The binder covers a patch of strands and loops on a DUF4843 domain-containing protein from Chitinophaga parva. The patch includes the aromatic rings of Y94 and F107, the acidic side chains of E46 and D103, several threonines, and a stretch running from P83 to T85.

Target sequence: MGLVATVAGFSSCKKTEVTQIIDNTQAIVFTINPADWKATDNTNKEYVVSINTPEIDQDMFQNGSVLVYISMDQQSQTFDALPSTIGNYVLTTYHTVGGVYIDLTFFDGQAHAAPNAGVPCKIMLVRAGSVSN

Starting binder, a 90-residue minibinder: QHQQYIDSDVKRLLAQGMGTVIQNNLDEEVVKAIFYDKKFLEAQYEAALAKFGPISRERFLELFEEIRKIMVGQVERRAKRIEEEAAKQQ

Co-folded model of the target and the binder:
């Protein structure tokens, strides 16, 4: 909690300190299976996982945050926030209303197989408690 | 061998920075405008210098172009997928 006090001149309003508790977070925890990686074309240089996420409505899309973490450690002892690079993998994410997408490409720019083991994943959805101008 | 570590670290920094741009901007032309903007290049170069110490501008540009090529390809393919999905709904 931070205190911001602003004293303004005759033509301005005093800024009132407002403390807001943000209590609208959701976690979606699952494992990406090898079959979930879909090649985006015939080159095998890029794969995408599409995650149906109806929790992302228009308000969440416009005003919230979508955070994606994956674990390439089979014992799930580490999670990496996307975007991340792990070995030759280059991993990014984007989202739309209704969906989260994880994009896999390779540092060497060449064709490679998608992961052949399950990839633990967690998605954190954080809604804004209020929107300021 | 020491240079090899710096190059790998710089590429990771670049992929994370460009990945952030891709994640925050669905519009292909906006992403490309950022990736080819000199201010973005300079910001990434300054970040690499601050975090990893001296790297020549020439070597940095080589790594930057290498990673940019990969990431631009990703955003172009993404734009095509999004466009195709929109067409199915019409």

All structures and binding outcomes here come from computed predictions, and none has been measured. Each candidate makes replacements in the incumbent, the best binder so far, and is compared with it.

## Position 23

What does Q23L, in the binder's first helix, do?

Predicted binding is essentially unchanged, so the starting design remains the incumbent. Glutamine rests against target P83 and T93 and hydrogen-bonds to the T93 backbone. Leucine cannot make that bond and keeps only the packing on T93. Either the bond contributes little, or new contacts between binder Q74 and target T105 compensate.

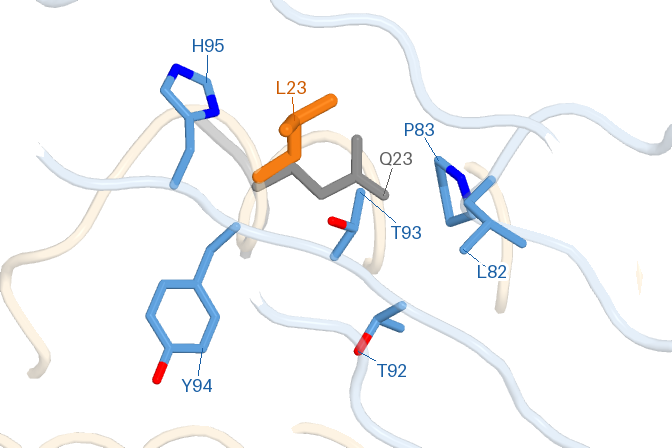
Q23L near target P83, T93 and Y94, with the old side chain gray, the new one orange and target residues blue. Only one of the repeated predictions is pictured each time, with dashes for its possible hydrogen bonds; the text goes by what most predictions agree on, which may be fewer bonds.

## Positions 26 and 74

How does the binder fare with L26P in a loop and Q74R in helix 4?

Predicted affinity is lower, and the pair is dropped. Arginine adds a salt bridge to target D103 and hydrogen bonds to V90, D103 and T105. Proline, however, loses the leucine's hold on target F61 and Y94. The lost packing may outweigh the polar gains, or arginine may itself be costly to bury.

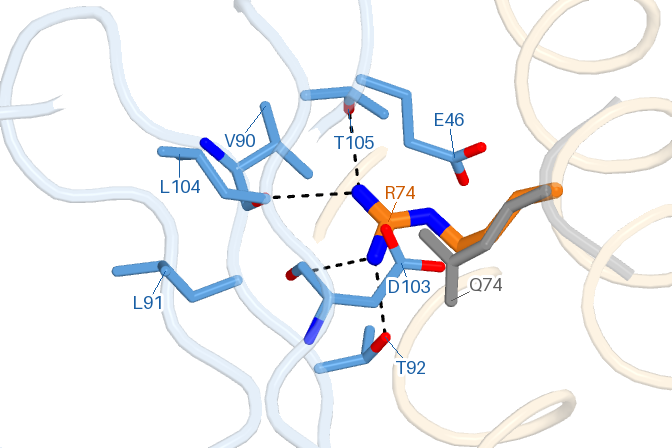
Q74R among target V90, T92, D103 and T105.

## Positions 12 and 81

What follows from R12S in helix 1 and R81L in helix 4?

Predicted binding is sharply reduced, and the model cannot place the binder reliably. In the incumbent, R12 hydrogen-bonds to target T85, while R81 forms salt bridges with target E46 and D103. Serine has much less reach and leucine has no charge, so either could be responsible.

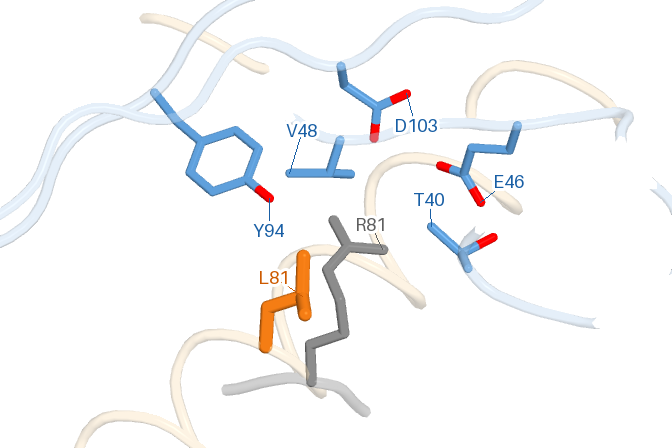
R81L beside target E46, Y94 and D103.

## Positions 12 and 19

What happens with R12I and G19N, both in helix 1?

Predicted affinity is far lower, with no dependable docked structure. Isoleucine's side chain cannot hydrogen-bond to target T85. Binder G19 only grazes target P83 and T92, but a glycine facing the target may leave too little room for asparagine.

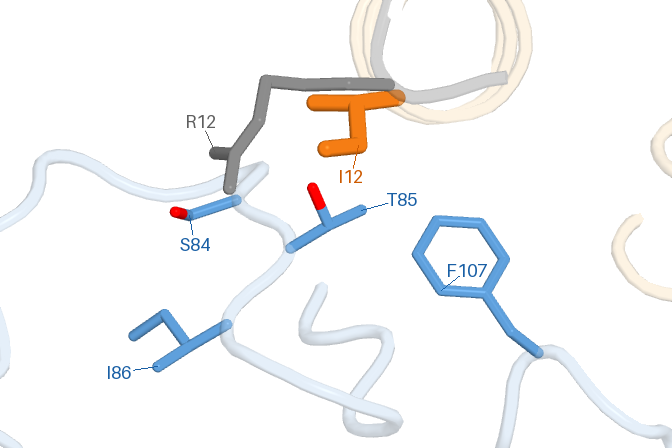
R12I overlaid on the earlier design's pose, near target T85 and F107.

## Positions 11 and 81

Where do K11M and R81L lead?

They greatly reduce predicted binding and leave the pose uncertain. Binder K11 lies against target F107, a contact methionine could plausibly keep. Suspicion falls more on R81L, which again removes the positive charge facing target E46 and D103, although it is not tested alone.

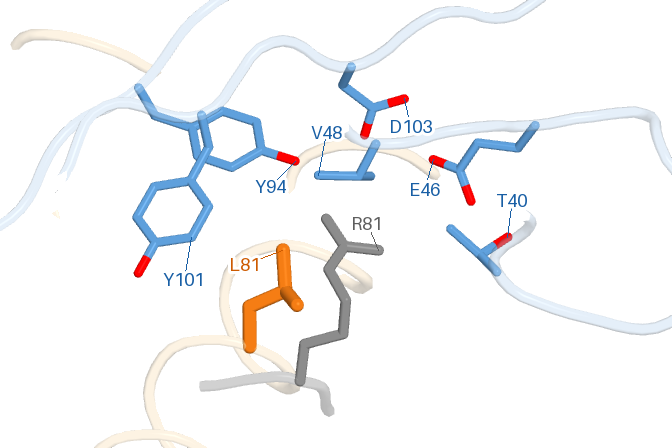
R81L with target E46, V48, Y94 and D103.

## Positions 12 and 26

How does R12Q combine with L26R?

Predicted affinity falls steeply, and no clear binding arrangement emerges. Glutamine is shorter than arginine but could still hydrogen-bond to target T85. L26R seems the harsher change, putting a charge where leucine meets the rings of target F61 and Y94.

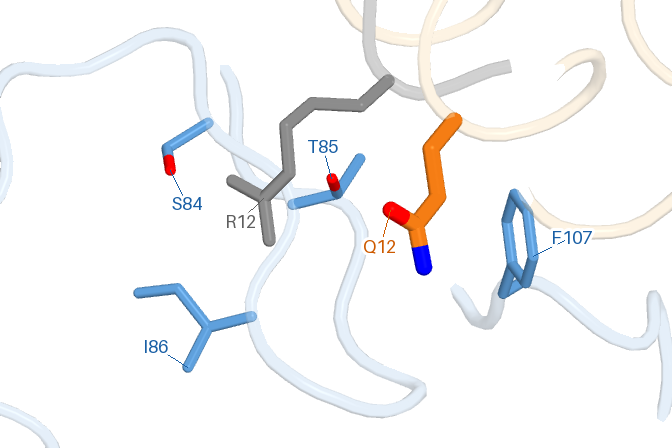
R12Q next to target S84, T85 and F107.

## Positions 12 and 77

What is the effect of R12D with R77W?

Predicted binding is much reduced, and the binder's placement becomes unreliable. Aspartate shortens the side chain facing target T85 and reverses its charge. In helix 4, tryptophan removes the salt bridge from R77 to target E46 and adds a bulky ring. Both are plausible causes.

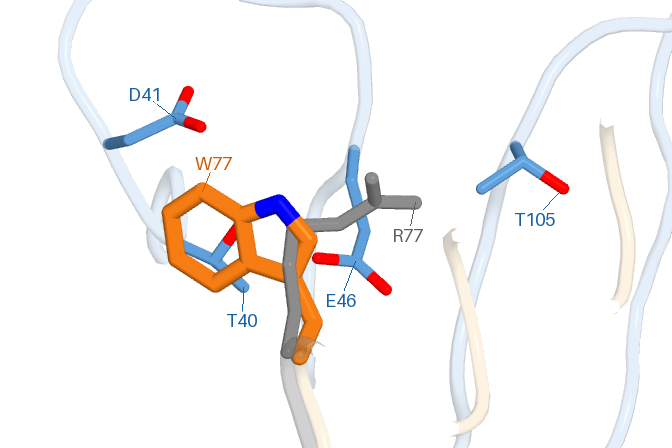
R77W superimposed on the earlier design's pose, near target D41, E46 and T105.

## Positions 71 and 78

What do M71A and R78K do in helix 4?

Predicted affinity is far lower, without a trustworthy pose. Binder M71 only brushes target V90 and T92, while R78 lies against target Y94. Lysine keeps the charge but lacks arginine's flat guanidinium group, which may suit the ring. Alanine could also leave a cavity. The starting design is still the incumbent.

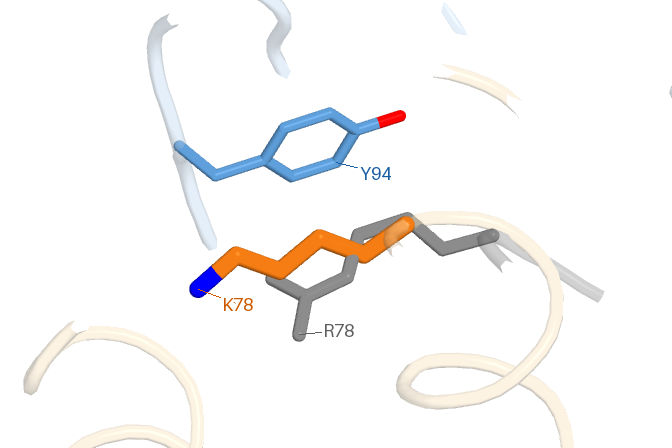
R78K beside target Y94.

## Position 74

What does Q74V do on its own?

Predicted affinity is much higher, and this candidate becomes the incumbent. Glutamine hydrogen-bonds to target T92 and presses against T92 and D103, whereas valine packs on target T105. A compact nonpolar side chain probably fits among these threonines with a smaller cost for shedding water. Hydrogen bonding from this position appears dispensable, which is consistent with the earlier Q74R candidate.

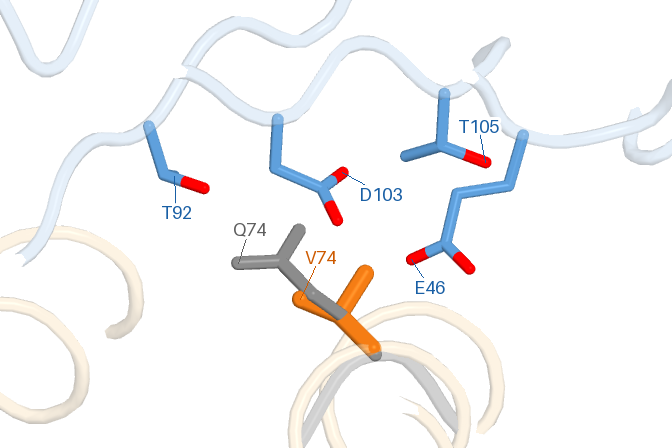
Q74V among target T92, D103 and T105.

## Positions 23 and 70

How do Q23N and I70M, in helix 4, affect the design?

Predicted binding is reduced, so neither is kept. Asparagine preserves glutamine's contacts with target P83 and T93. Methionine, though, sits on target V90 where isoleucine sat on F107, and binder A15 and I67 also lose F107. Loosened packing around that ring is a likely explanation, though binder R12 loses a hydrogen bond to target T85 too.

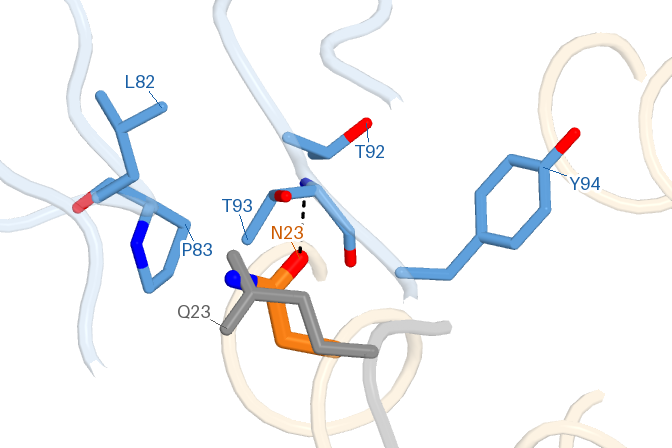
Q23N near target L82, P83 and T93.

## Positions 12 and 81 again

What comes of pairing R12Q with R81N?

Predicted affinity drops a long way, and the model finds no convincing pose. The incumbent's R12 hydrogen-bonds to target T85 and the G87 backbone, and touches F107. Its R81 pairs with target E46 and D103, salt bridges that short, neutral asparagine cannot make. As with R81L, the missing charge is a reasonable suspect.

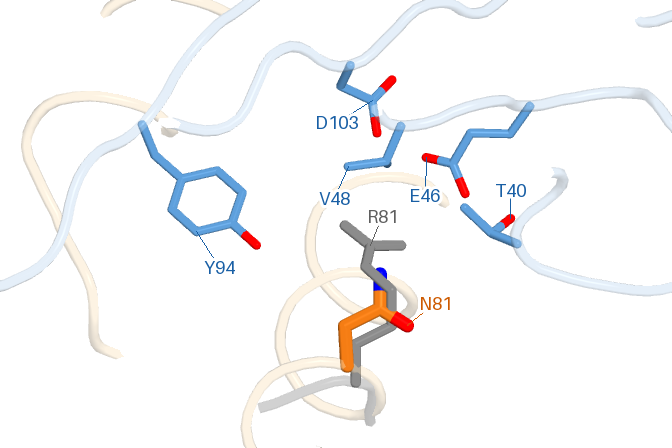
R81N laid over the earlier design's pose, with target T40, E46 and D103.

## Positions 12 and 49

And what of R12Q with L49I, in helix 3?

Predicted binding is improved, and both replacements enter the incumbent. Glutamine only skims target T85, giving up arginine's hydrogen bonds, and neither residue at binder position 49 makes a lasting target contact. The contacts do not explain the gain. Still, arginine is evidently not required at 12, which points toward L26R and R81N in the earlier R12Q pairs.

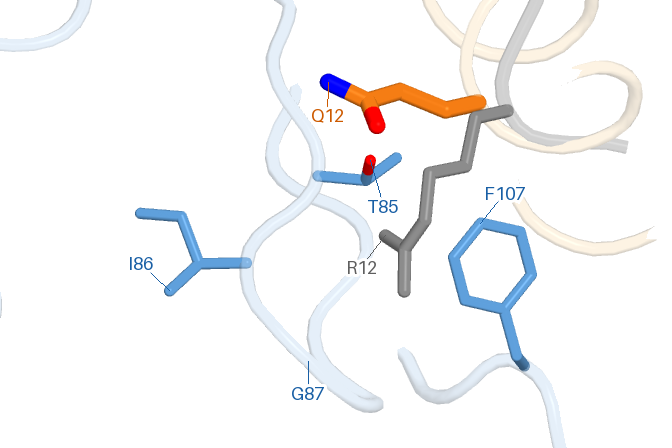
R12Q beside target T85, G87 and F107.

## Positions 26 and 67

What results from L26Q together with I67V in helix 4?

Predicted affinity is far lower. Glutamine loses the leucine's packing on target Y94 and scarcely reaches F61. The shorter valine hardly meets target F107, and binder A15 loses that ring as well. Nonpolar cover thins at both aromatic sites, so either replacement or both may account for the fall.

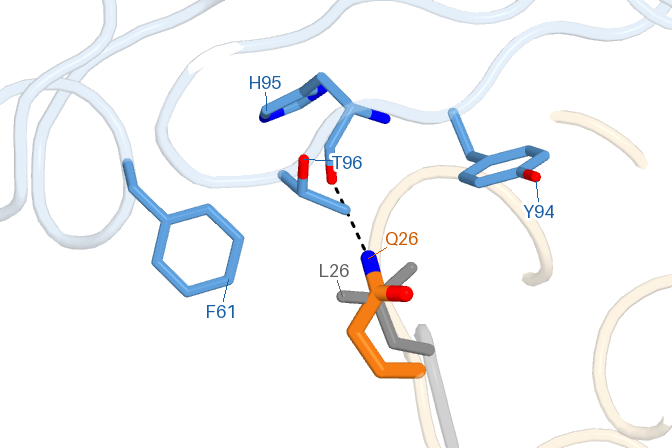
L26Q near target F61 and Y94.

## Positions 78 and 82

How does the binder respond to R78V and I82W in helix 4?

Predicted binding is heavily reduced, with no well-defined complex. In the incumbent, R78 rests on target Y94 and I82 lightly touches it. Valine may be too short to reach the ring, while tryptophan may crowd it.

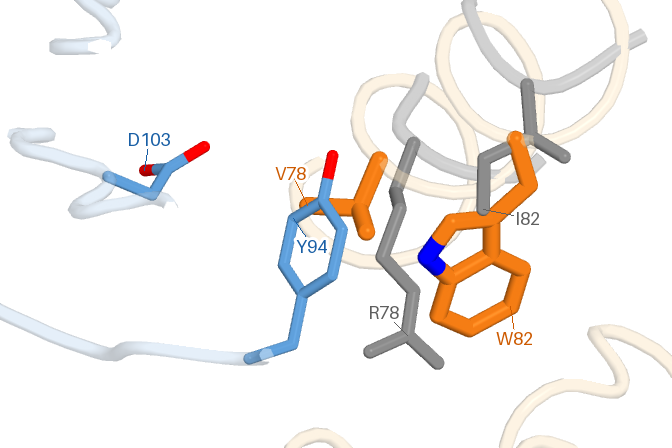
R78V and I82W overlaid on the earlier design's pose, near target Y94 and D103.

## Positions 16 and 83

What happens with Q16L in helix 1 and E83A in helix 4?

Predicted affinity is higher, and this candidate takes over as incumbent. Glutamine only glances off target P83, S84 and T85, whereas leucine settles on S84. Nearby, binder Q12 now hydrogen-bonds to target T85 and packs on T85 and F107, although binder L26 loses target F61. Helix 1 may be better seated. Binder position 83 has no steady target contact, but alanine could stabilize its helix, so the credit cannot be assigned.

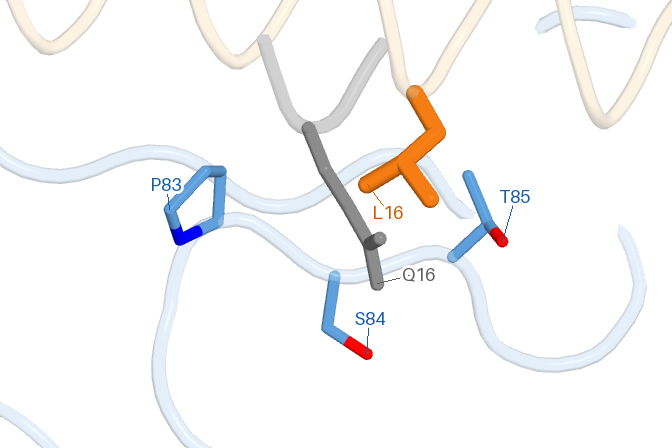
Q16L against target P83, S84 and T85.

## Positions 67 and 78

What do I67Y and R78L bring?

They bring a large reduction in predicted binding, and the pose is no longer reliable. Tyrosine may be too big for isoleucine's place against target F107. Leucine replaces the arginine on target Y94 and, like lysine and valine before it, lacks a flat end to lay against the ring. Neither effect is isolated.

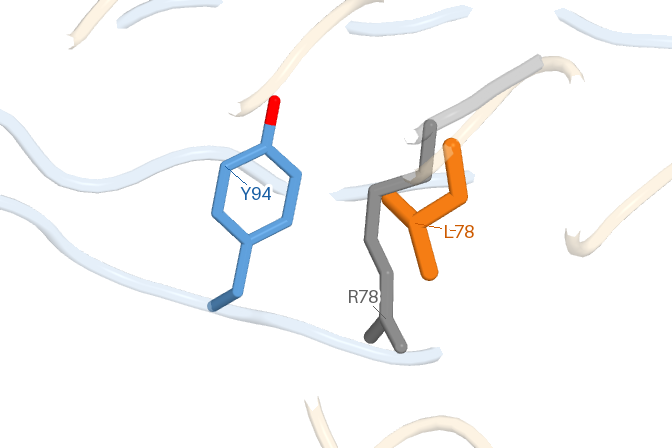
R78L superimposed on the earlier design's pose, beside target Y94.

## Position 11

What does K11V do by itself?

Predicted affinity is lower, and the incumbent stands. Valine still touches target F107, as lysine does, but neighbouring binder Q12 loses its contacts with target T85 and F107. A short, branched side chain may seat helix 1 less well than lysine's long, flexible one.

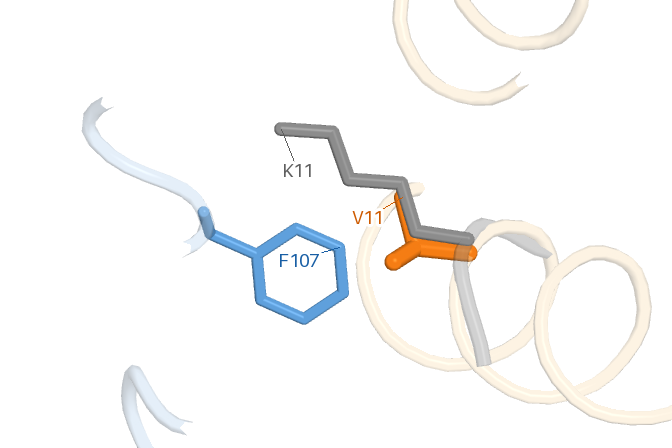
K11V beside target F107, with the old binder laid onto the new pose.

## What the target wants

The best design overall carries R12Q, Q16L, L49I, Q74V and E83A. Its predicted affinity is far higher than that of the starting binder, and its interface is modelled with confidence.

Final sequence: QHQQYIDSDVKQLLALGMGTVIQNNLDEEVVKAIFYDKKFLEAQYEAAIAKFGPISRERFLELFEEIRKIMVGVVERRAKRIAEEAAKQQ

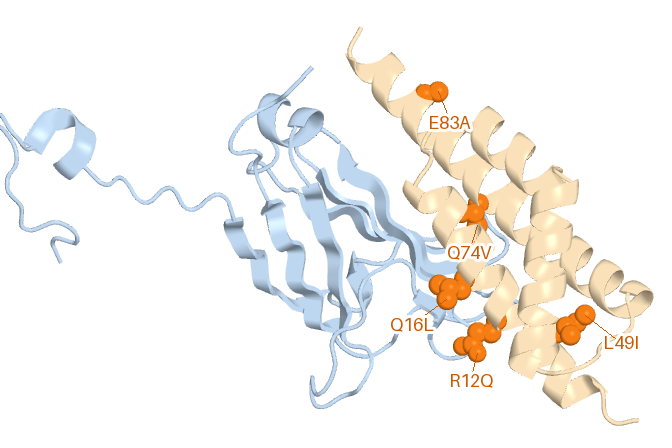
The whole final complex, with the target pale blue, the binder pale orange and side chains that differ from the start as orange spheres.

The predictions favor close packing around both aromatic sites. Target F107 is surrounded by binder K11, Q12, A15, I67 and I70, with lysine preferred to valine at 11 and isoleucine retained at 67 and 70. Target Y94 is covered by binder L26, R78 and I82, which suggests keeping nonpolar side chains at 26 and 82 and arginine at 78.

Between these sites, the clearest preference is for a small nonpolar valine at binder position 74, against target T105. The acidic patch appears to call for positive charge, with binder R77 pairing with target E46 and binder R81 with target D103. Along helix 1, the predictions favor Q12 hydrogen-bonding to target T85 and L16 resting on target S84, while position 23 accepts either glutamine or leucine.

The predictions discourage removing the arginines at binder positions 77, 78 and 81, putting proline or polar residues at 26, enlarging G19, shrinking M71, and changing the size of the side chains at 67 and 82. These warnings come from paired replacements, so each is less certain than the preferences at 74 and 11.